Student: The target is a bacterial protein containing a prokaryotic glutathione synthetase ATP-binding domain, and the surface in question is mostly helices and loops. How should I judge changes to a 65-residue minibinder meant to cover it?

Target sequence: MQPFLPRVLDEGEYSVIFFLGEYSHALLKTPKHGDFRVQEEHGGRITRVHATDALLDAARRALAPVAPVPLYARADFVRDDGAFLLMELELIEPALYFRMDESAPARFADALVAWMAEVSI

Starting binder: SRRREVADAIYQSLLDTVRRHQREAAEATADSAITRAIREDSDDEIAAILEIYRLALARIDEMEQ

Modelled complex:
């Protein structure tokens, strides 16, 4: 069995969130299935996941050429067979899903202060 | 030593300016994120963003002391 489940690829999109180039949290957005009785206006569910090594490696590779290191970034993937296919890299006003990890607000607050300190001297 | 004293004063003035800019940027970031969360109708996201705002301003206030 591959560590990435094929059915999740068909039903979902992974988002990996970084603050100052450091991994903060990840989530999976699963679309609504064809089951008529499950009516979510948002078209699916959003759940917290822990990024596997493969997903995190793909996300880090996607972010690596971005300079200077951004205060925040979100990289979105779908699984295609044994690989993660980058769908979008959002650097300007992305939704960052701070509610998905109890520590994410503190991580971002620390990152924000550190980012601003880099403009001093 | 007079030159050193002048350099220190200029350095402190630059640090004060940076600290004021950091506060304005933190407030602008929080305002933009709250607007997005309201559009998405997420109370939990609004709460998380308000926590970011609180923590960031506390850190900035500590630096200004």
């Amino acid at each position: 069995m591959q560590p990435f489940l094929p059915r999740v690829l068909d039903e979902g999109e992974y988002s990996v969130i970084f603050f100052l180039g450091e991994y903060s949290h990840a989530l999976l957005k699963t679309p609504k299935h064809g089951d008529f009785r499950v009516q979510e206006e948002h078209g699916g569910r959003i759940t917290r996941v822990h990024a596997t090594d493969a997903l995190l490696d793909a996300a880090r590779r996607a972010l690596a050429p971005v300079a200077p290191v951004p205060l925040y970034a979100r990289a979105d993937f779908v699984r295609d067979d044994g690989a993660f296919l980058l769908m979008e890299l959002e650097l300007i006003e992305p939704a960052l899903y701070f509610r998905m990890d109890e520590s994410a607000p503190a991580r971002f607050a620390d990152a924000l202060v550190a980012w601003m300190a880099e403009v001093s001297i | 030593s007079r030159r050193r004293e002048v350099a220190d004063a200029i350095y402190q003035s630059l640090l004060d300016t940076v600290r004021r800019h950091q506060r304005e940027a933190a407030e602008a970031t929080a305002d933009s994120a709250i607007t997005r969360a309201i559009r998405e109708d997420s109370d939990d996201e609004i709460a998380a963003i308000l926590e970011i705002y609180r923590l960031a301003l506390a850190r900035i206030d500590e630096m200004e002391q």

Tutor: Compare each trial with the parent sequence, the best design so far. All structures and outcomes here are computational predictions, with no measurement behind them.

Student: The first change is Ala48→Lys, in the binder's second helix. What does the alanine touch?

Tutor: We can't say, because the starting binder has no reliable placement on the target. The change is predicted to be deleterious and is dropped. The variant can't be placed either, so contacts offer no explanation.

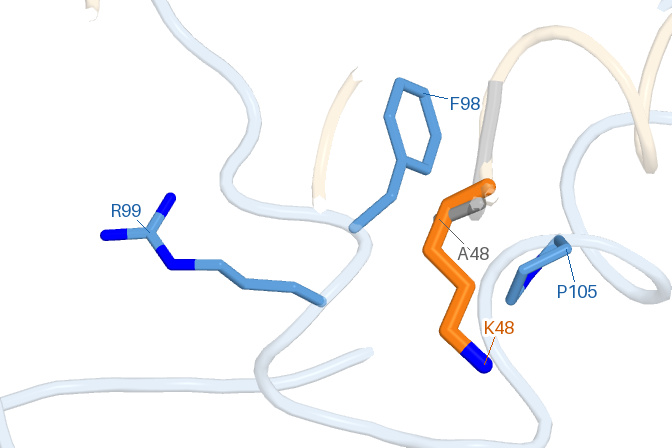
Ala48→Lys near target Phe98, Arg99 and Pro105, with the old side chain gray, the new one orange and target residues blue. Dashes in these pictures mark polar contacts in a single prediction; the description keeps to bonds found in a majority of the models.

Student: What about Thr17→Met with Arg20→Met, in the first helix of that unplaced binder?

Tutor: The pair comes out far ahead in the prediction and enters the parent sequence. A defined pose appears, with Met17 against target Phe98 and Phe108, and Met20 grazing target Glu93. Flexible, nonpolar methionine plausibly suits those aromatic rings better than short, polar threonine, though the two changes share the credit.

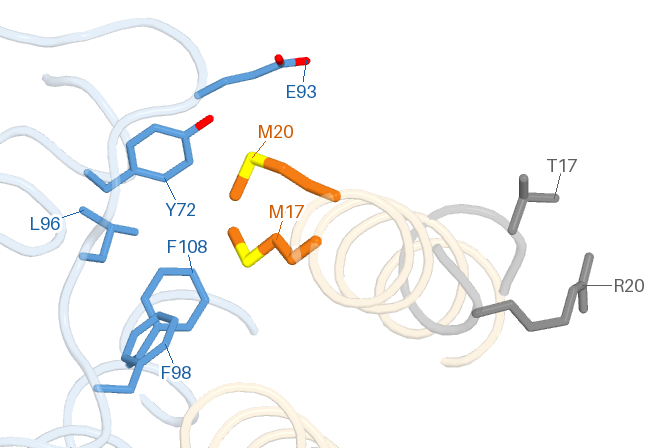
Thr17→Met and Arg20→Met near target Glu93, Phe98 and Phe108, with the old binder overlaid on the new pose.

Student: In the second helix, Ile52 rests on target Phe98, Pro105, Phe108 and Ala109, while Ala58 has no lasting contact. How do Ile52→Val and Ala58→Gly fare?

Tutor: They are predicted to weaken binding greatly. Val52 loses target Ala109, and the binder shifts, gaining second-helix contacts but pulling Ala9 and Ile10 off target Met116. Valine may fill the space less well, and glycine may loosen the helix.

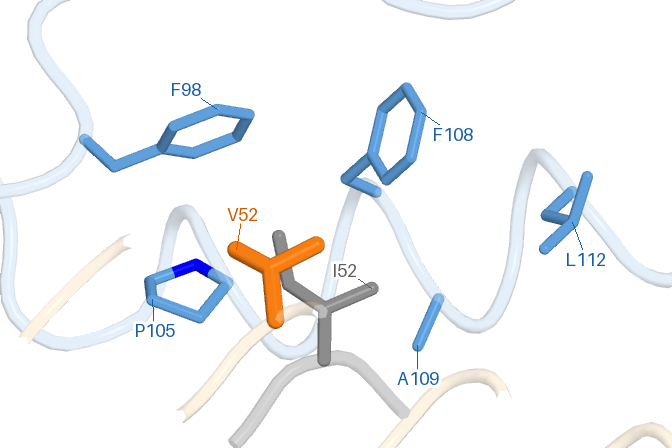
Ile52→Val among target Phe98, Pro105, Phe108 and Ala109.

Student: Ile10, in the first helix, meets target Leu112, Val113 and Met116. What does Ile10→Val do?

Tutor: It underperforms badly in silico, leaving no dependable pose. Valine is only one carbon smaller, which suggests that reaching this hydrophobic patch takes isoleucine's full length.

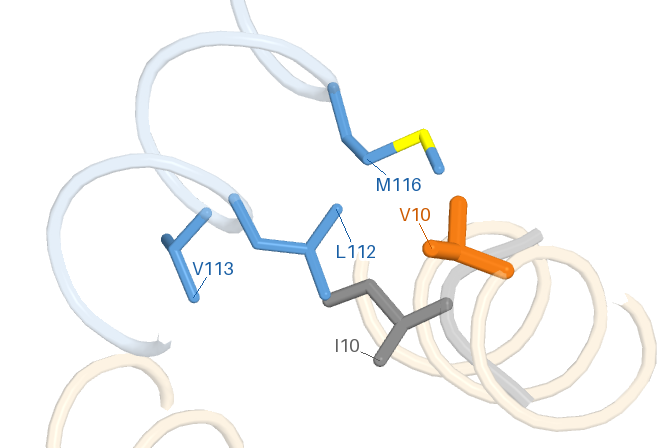
Ile10→Val overlaid on the parent pose, beside target Leu112, Val113 and Met116.

Student: And Ile49→Val, where the second helix touches target Phe98?

Tutor: That variant is expected to be a much weaker binder. Its placement becomes uncertain, so close packing around the aromatic ring probably matters.

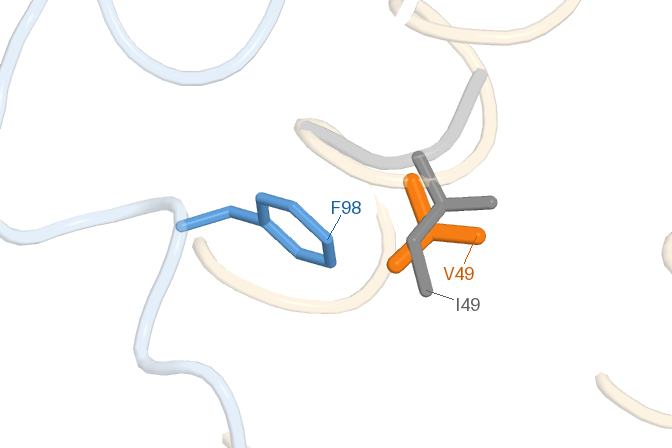
Ile49→Val beside target Phe98.

Student: In the same helix, Ile34 touches target His42, and Asp41 forms a salt bridge with target Arg99. What happens with Ile34→Leu and Asp41→Glu?

Tutor: They fall far behind in the prediction, with no trustworthy pose. Both preserve chemical character, so altered branching or reach may be responsible, but we can't tell at which position.

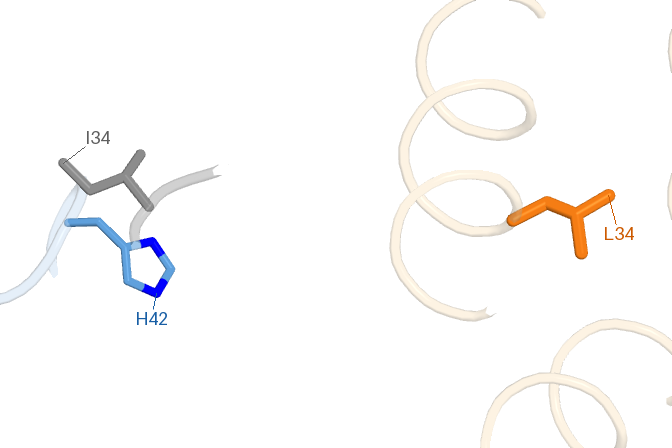
Ile34→Leu overlaid on the parent pose, beside target His42.

Student: Next come Asp43→Asn and Ala48→Lys, in the second helix. Asp43 has no stable target partner, and Ala48 now touches target Phe98.

Tutor: Together they are predicted to be beneficial, and both join the parent sequence. Lys48 reaches target Phe98, Arg99 and Pro105, while Asn43 stays off the interface, and binder Ile10 and Glu45 lose some contact. Lysine's long hydrocarbon stem may add packing once the binder has a settled pose, which was missing when this change was first tried. Removing Asp43's charge could also contribute.

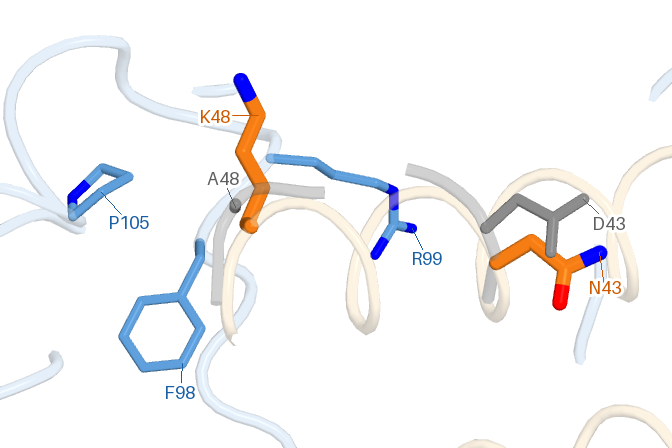
Ala48→Lys and Asp43→Asn, with target Phe98, Arg99 and Pro105.

Student: In the first helix, Asp16 lies near the like-charged target Glu93, which Met20 touches. What about Asp16→His with Met20→Asn?

Tutor: Predicted binding weakens sharply, and the pose is no longer clear. Any relief of charge repulsion may be outweighed by losing methionine's packing, or by asparagine's poorer fit in a helix.

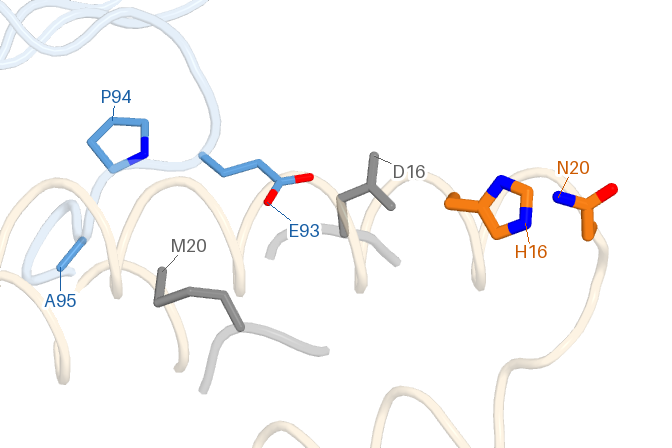
Met20→Asn and Asp16→His overlaid on the parent pose, near target Glu93, Pro94 and Ala95.

Student: Glu45, in the second helix, lies against target Tyr97, Phe98 and Arg99, hydrogen-bonds to the backbone of the latter two, and pairs with Arg99's charge. Binder Leu55 touches target Ala106. How do Glu45→Leu and Leu55→Ile do?

Tutor: The pair underperforms in silico. Leu45 keeps only target Phe98, Ile55 adds target Ala109, and the pose shifts, trading some first-helix packing for contacts at the binder's N-terminus. Leucine can form neither the hydrogen bonds nor the salt bridge, a likely cost, though this trial doesn't isolate it.

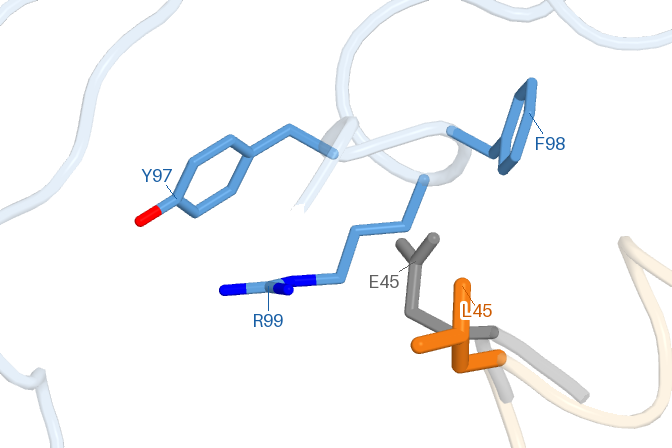
Glu45→Leu beside target Tyr97, Phe98 and Arg99.

Student: Suppose that same glutamate changes by Glu45→Asp, along with Ile34→Met, where the isoleucine just brushes target Glu40?

Tutor: This is predicted to weaken binding. Asp45 retains the salt bridge and backbone hydrogen bond to target Arg99 but loses Tyr97 and Phe98, while Met34 finds no regular partner. Aspartate seems too short to do glutamate's whole job, although Met34 may share the blame.

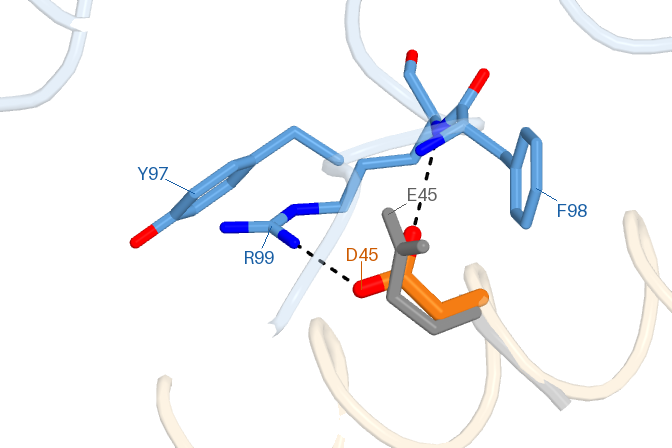
Glu45→Asp beside target Tyr97, Phe98 and Arg99.

Student: Ala9, in the first helix, touches target Met116. What comes of Ala9→Ile?

Tutor: It is predicted to be neutral, so alanine stays. Ile9 touches the same methionine, and its extra bulk apparently finds nothing more to grip.

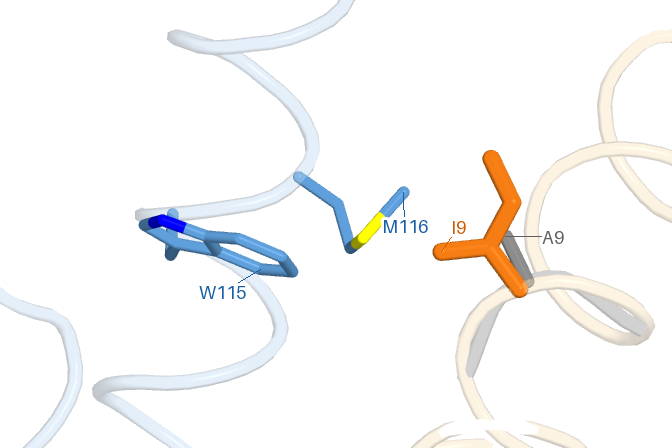
Ala9→Ile near target Trp115 and Met116.

Student: What about Asp41→Ser, at the binder's other salt bridge to target Arg99?

Tutor: It comes out about level in the prediction and isn't kept. Ser41 still touches Arg99 without the charge pairing, and binder Ile38 loses target His42. This particular salt bridge looks dispensable.

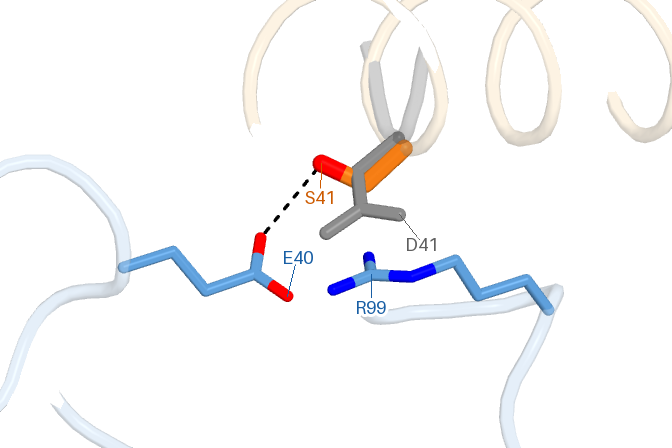
Asp41→Ser near target Glu40 and Arg99.

Student: Now take Glu45→Arg with Glu51→His. Glu45 holds the target's Tyr97 to Arg99 stretch, and Glu51, further along the helix, skims target Pro105.

Tutor: The combination is predicted to be strongly deleterious, and no reliable pose remains. Arginine would put a positive charge beside target Arg99 and cannot accept backbone hydrogen bonds as glutamate does. That is a plausible cause, with His51's part unknown.

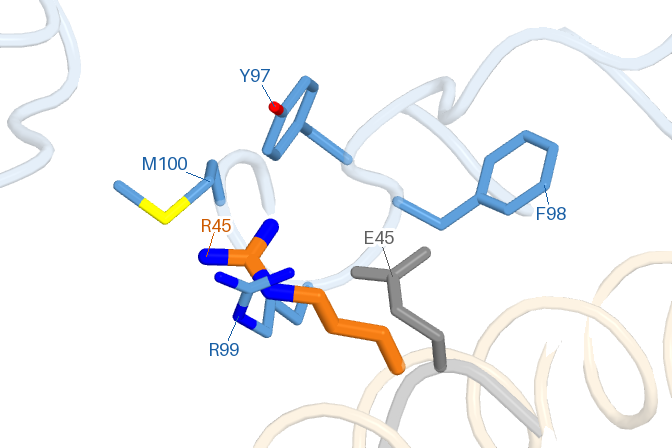
Glu45→Arg overlaid on the parent pose, near target Tyr97, Phe98, Arg99 and Met100.

Student: And Glu45→Met alone, starting from those same contacts?

Tutor: It is expected to be a far weaker binder. Met45 touches only target Phe98, and binder Asp41 and Lys48 stop packing against target Arg99, although binder Asp44 gains a hydrogen bond to its backbone. As a lone change, this is the clearest sign that nonpolar packing cannot replace glutamate's polar interactions.

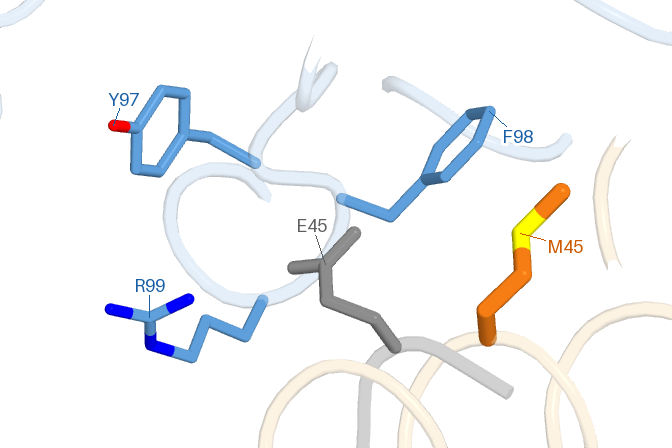
Glu45→Met beside target Tyr97, Phe98 and Arg99.

Student: Its neighbour Ile46 makes no persistent contact with the target. What does Ile46→Arg do?

Tutor: It outperforms the parent sequence in silico by a wide margin and is carried forward. Arg46 also stays clear of the target, but the pose shifts. Binder Arg3 gains target Met116 and Ile121, and binder Val6 gains Ile121, while the binder's Ala9 and Ile10 leave Met116 and its Leu14 leaves target Leu112. Contacts at position 46 don't explain the gain. Perhaps a charged side chain suits that spot better and changes how the helices settle.

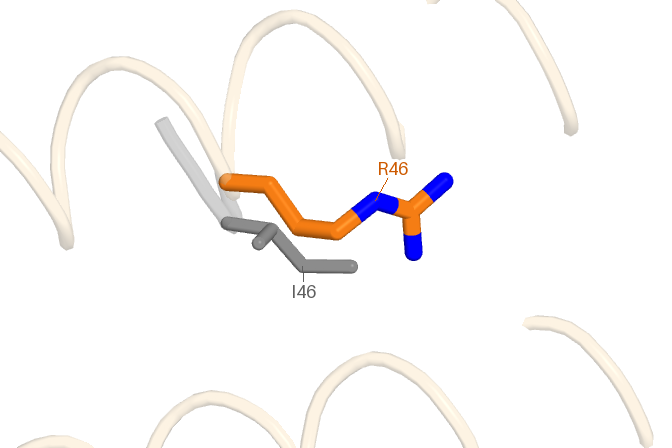
Ile46→Arg, with no target residue close enough to be drawn.

Student: Leu55, in the second helix, still rests on target Ala106. How does Leu55→Ala compare?

Tutor: Predicted binding is essentially unchanged, and leucine stays. Ala55 only grazes target Ala109, while binder Ile10 picks up target Leu71. A large side chain seems unnecessary at position 55.

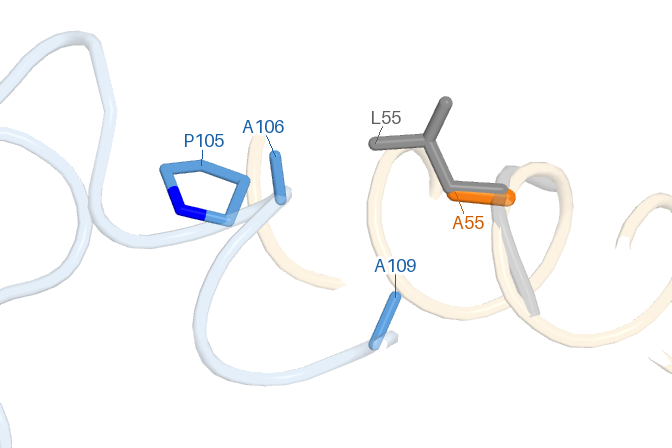
Leu55→Ala near target Pro105, Ala106 and Ala109.

Student: Glu45 now hydrogen-bonds to the backbone of target Tyr97, Phe98 and Arg99 and keeps its salt bridge. Arg59, late in the second helix, lies against target Ala109, Asp110 and Val113, pairing with Asp110's charge. What about Glu45→Ala with Arg59→Val?

Tutor: That design comes out far behind in the prediction and can't be placed with confidence. Both replacements are small and nonpolar, unable to form either salt bridge. Losing Glu45 could be enough, so Arg59's own importance remains uncertain.

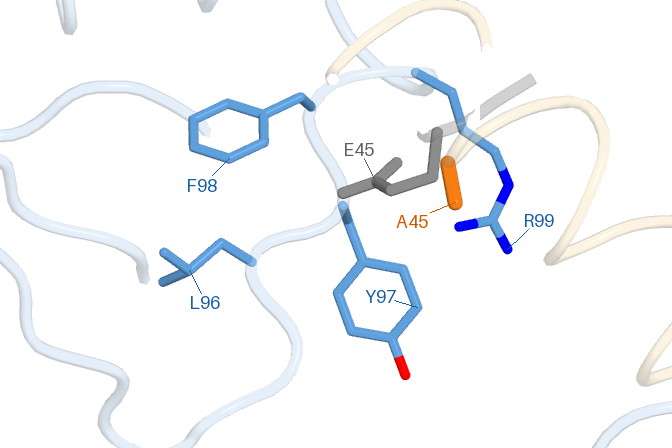
Glu45→Ala overlaid on the parent pose, near target Leu96, Tyr97, Phe98 and Arg99.

Student: Which design is best overall?

Tutor: The one carrying Thr17→Met, Arg20→Met, Asp43→Asn, Ile46→Arg and Ala48→Lys. It has a confidently modelled interface and is expected to be a much stronger binder than the start.

Its sequence: SRRREVADAIYQSLLDMVRMHQREAAEATADSAITRAIREDSNDERAKILEIYRLALARIDEMEQ

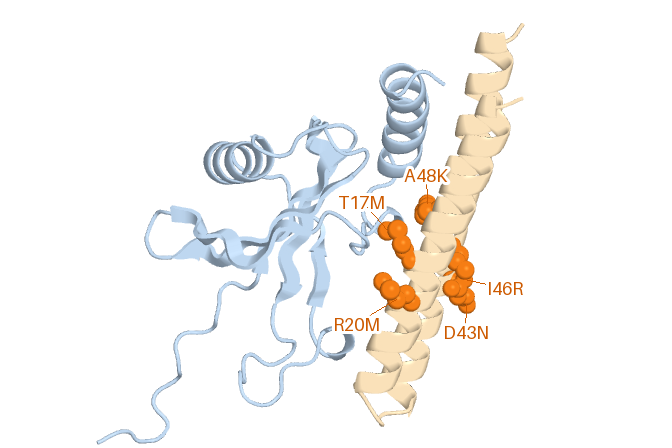
The whole final complex, with the target pale blue, the binder pale orange and side chains that differ from the start as orange spheres.

Student: So what does this target want from a binder?

Tutor: The predictions favor full-sized hydrophobic side chains over the target's Phe98, Pro105, Phe108 and Leu112, supplied by binder Ile10, Leu14, Ile49 and Ile52. Beside them, they favor glutamate at binder position 45, with the charge to pair with target Arg99 and the length to reach the adjoining backbone.

Around that core, they favor methionines at binder positions 17 and 20, which end up on the target's Glu93 loop, and Lys48 across target Phe98, Arg99 and Pro105, though each arrived as part of a pair. Binder Arg3 and Val6 cover target Met116 and Ile121, and binder Arg59 pairs with target Asp110. Off the interface, arginine is preferred to isoleucine at position 46, while binder positions 9, 41 and 55 each tolerate the single change tried.

The predictions argue against shortening Ile10 or Ile49 to valine, and against replacing Glu45. With less certainty, because they come from paired changes, they also disfavor valine at 52, glycine at 58 and asparagine at 20.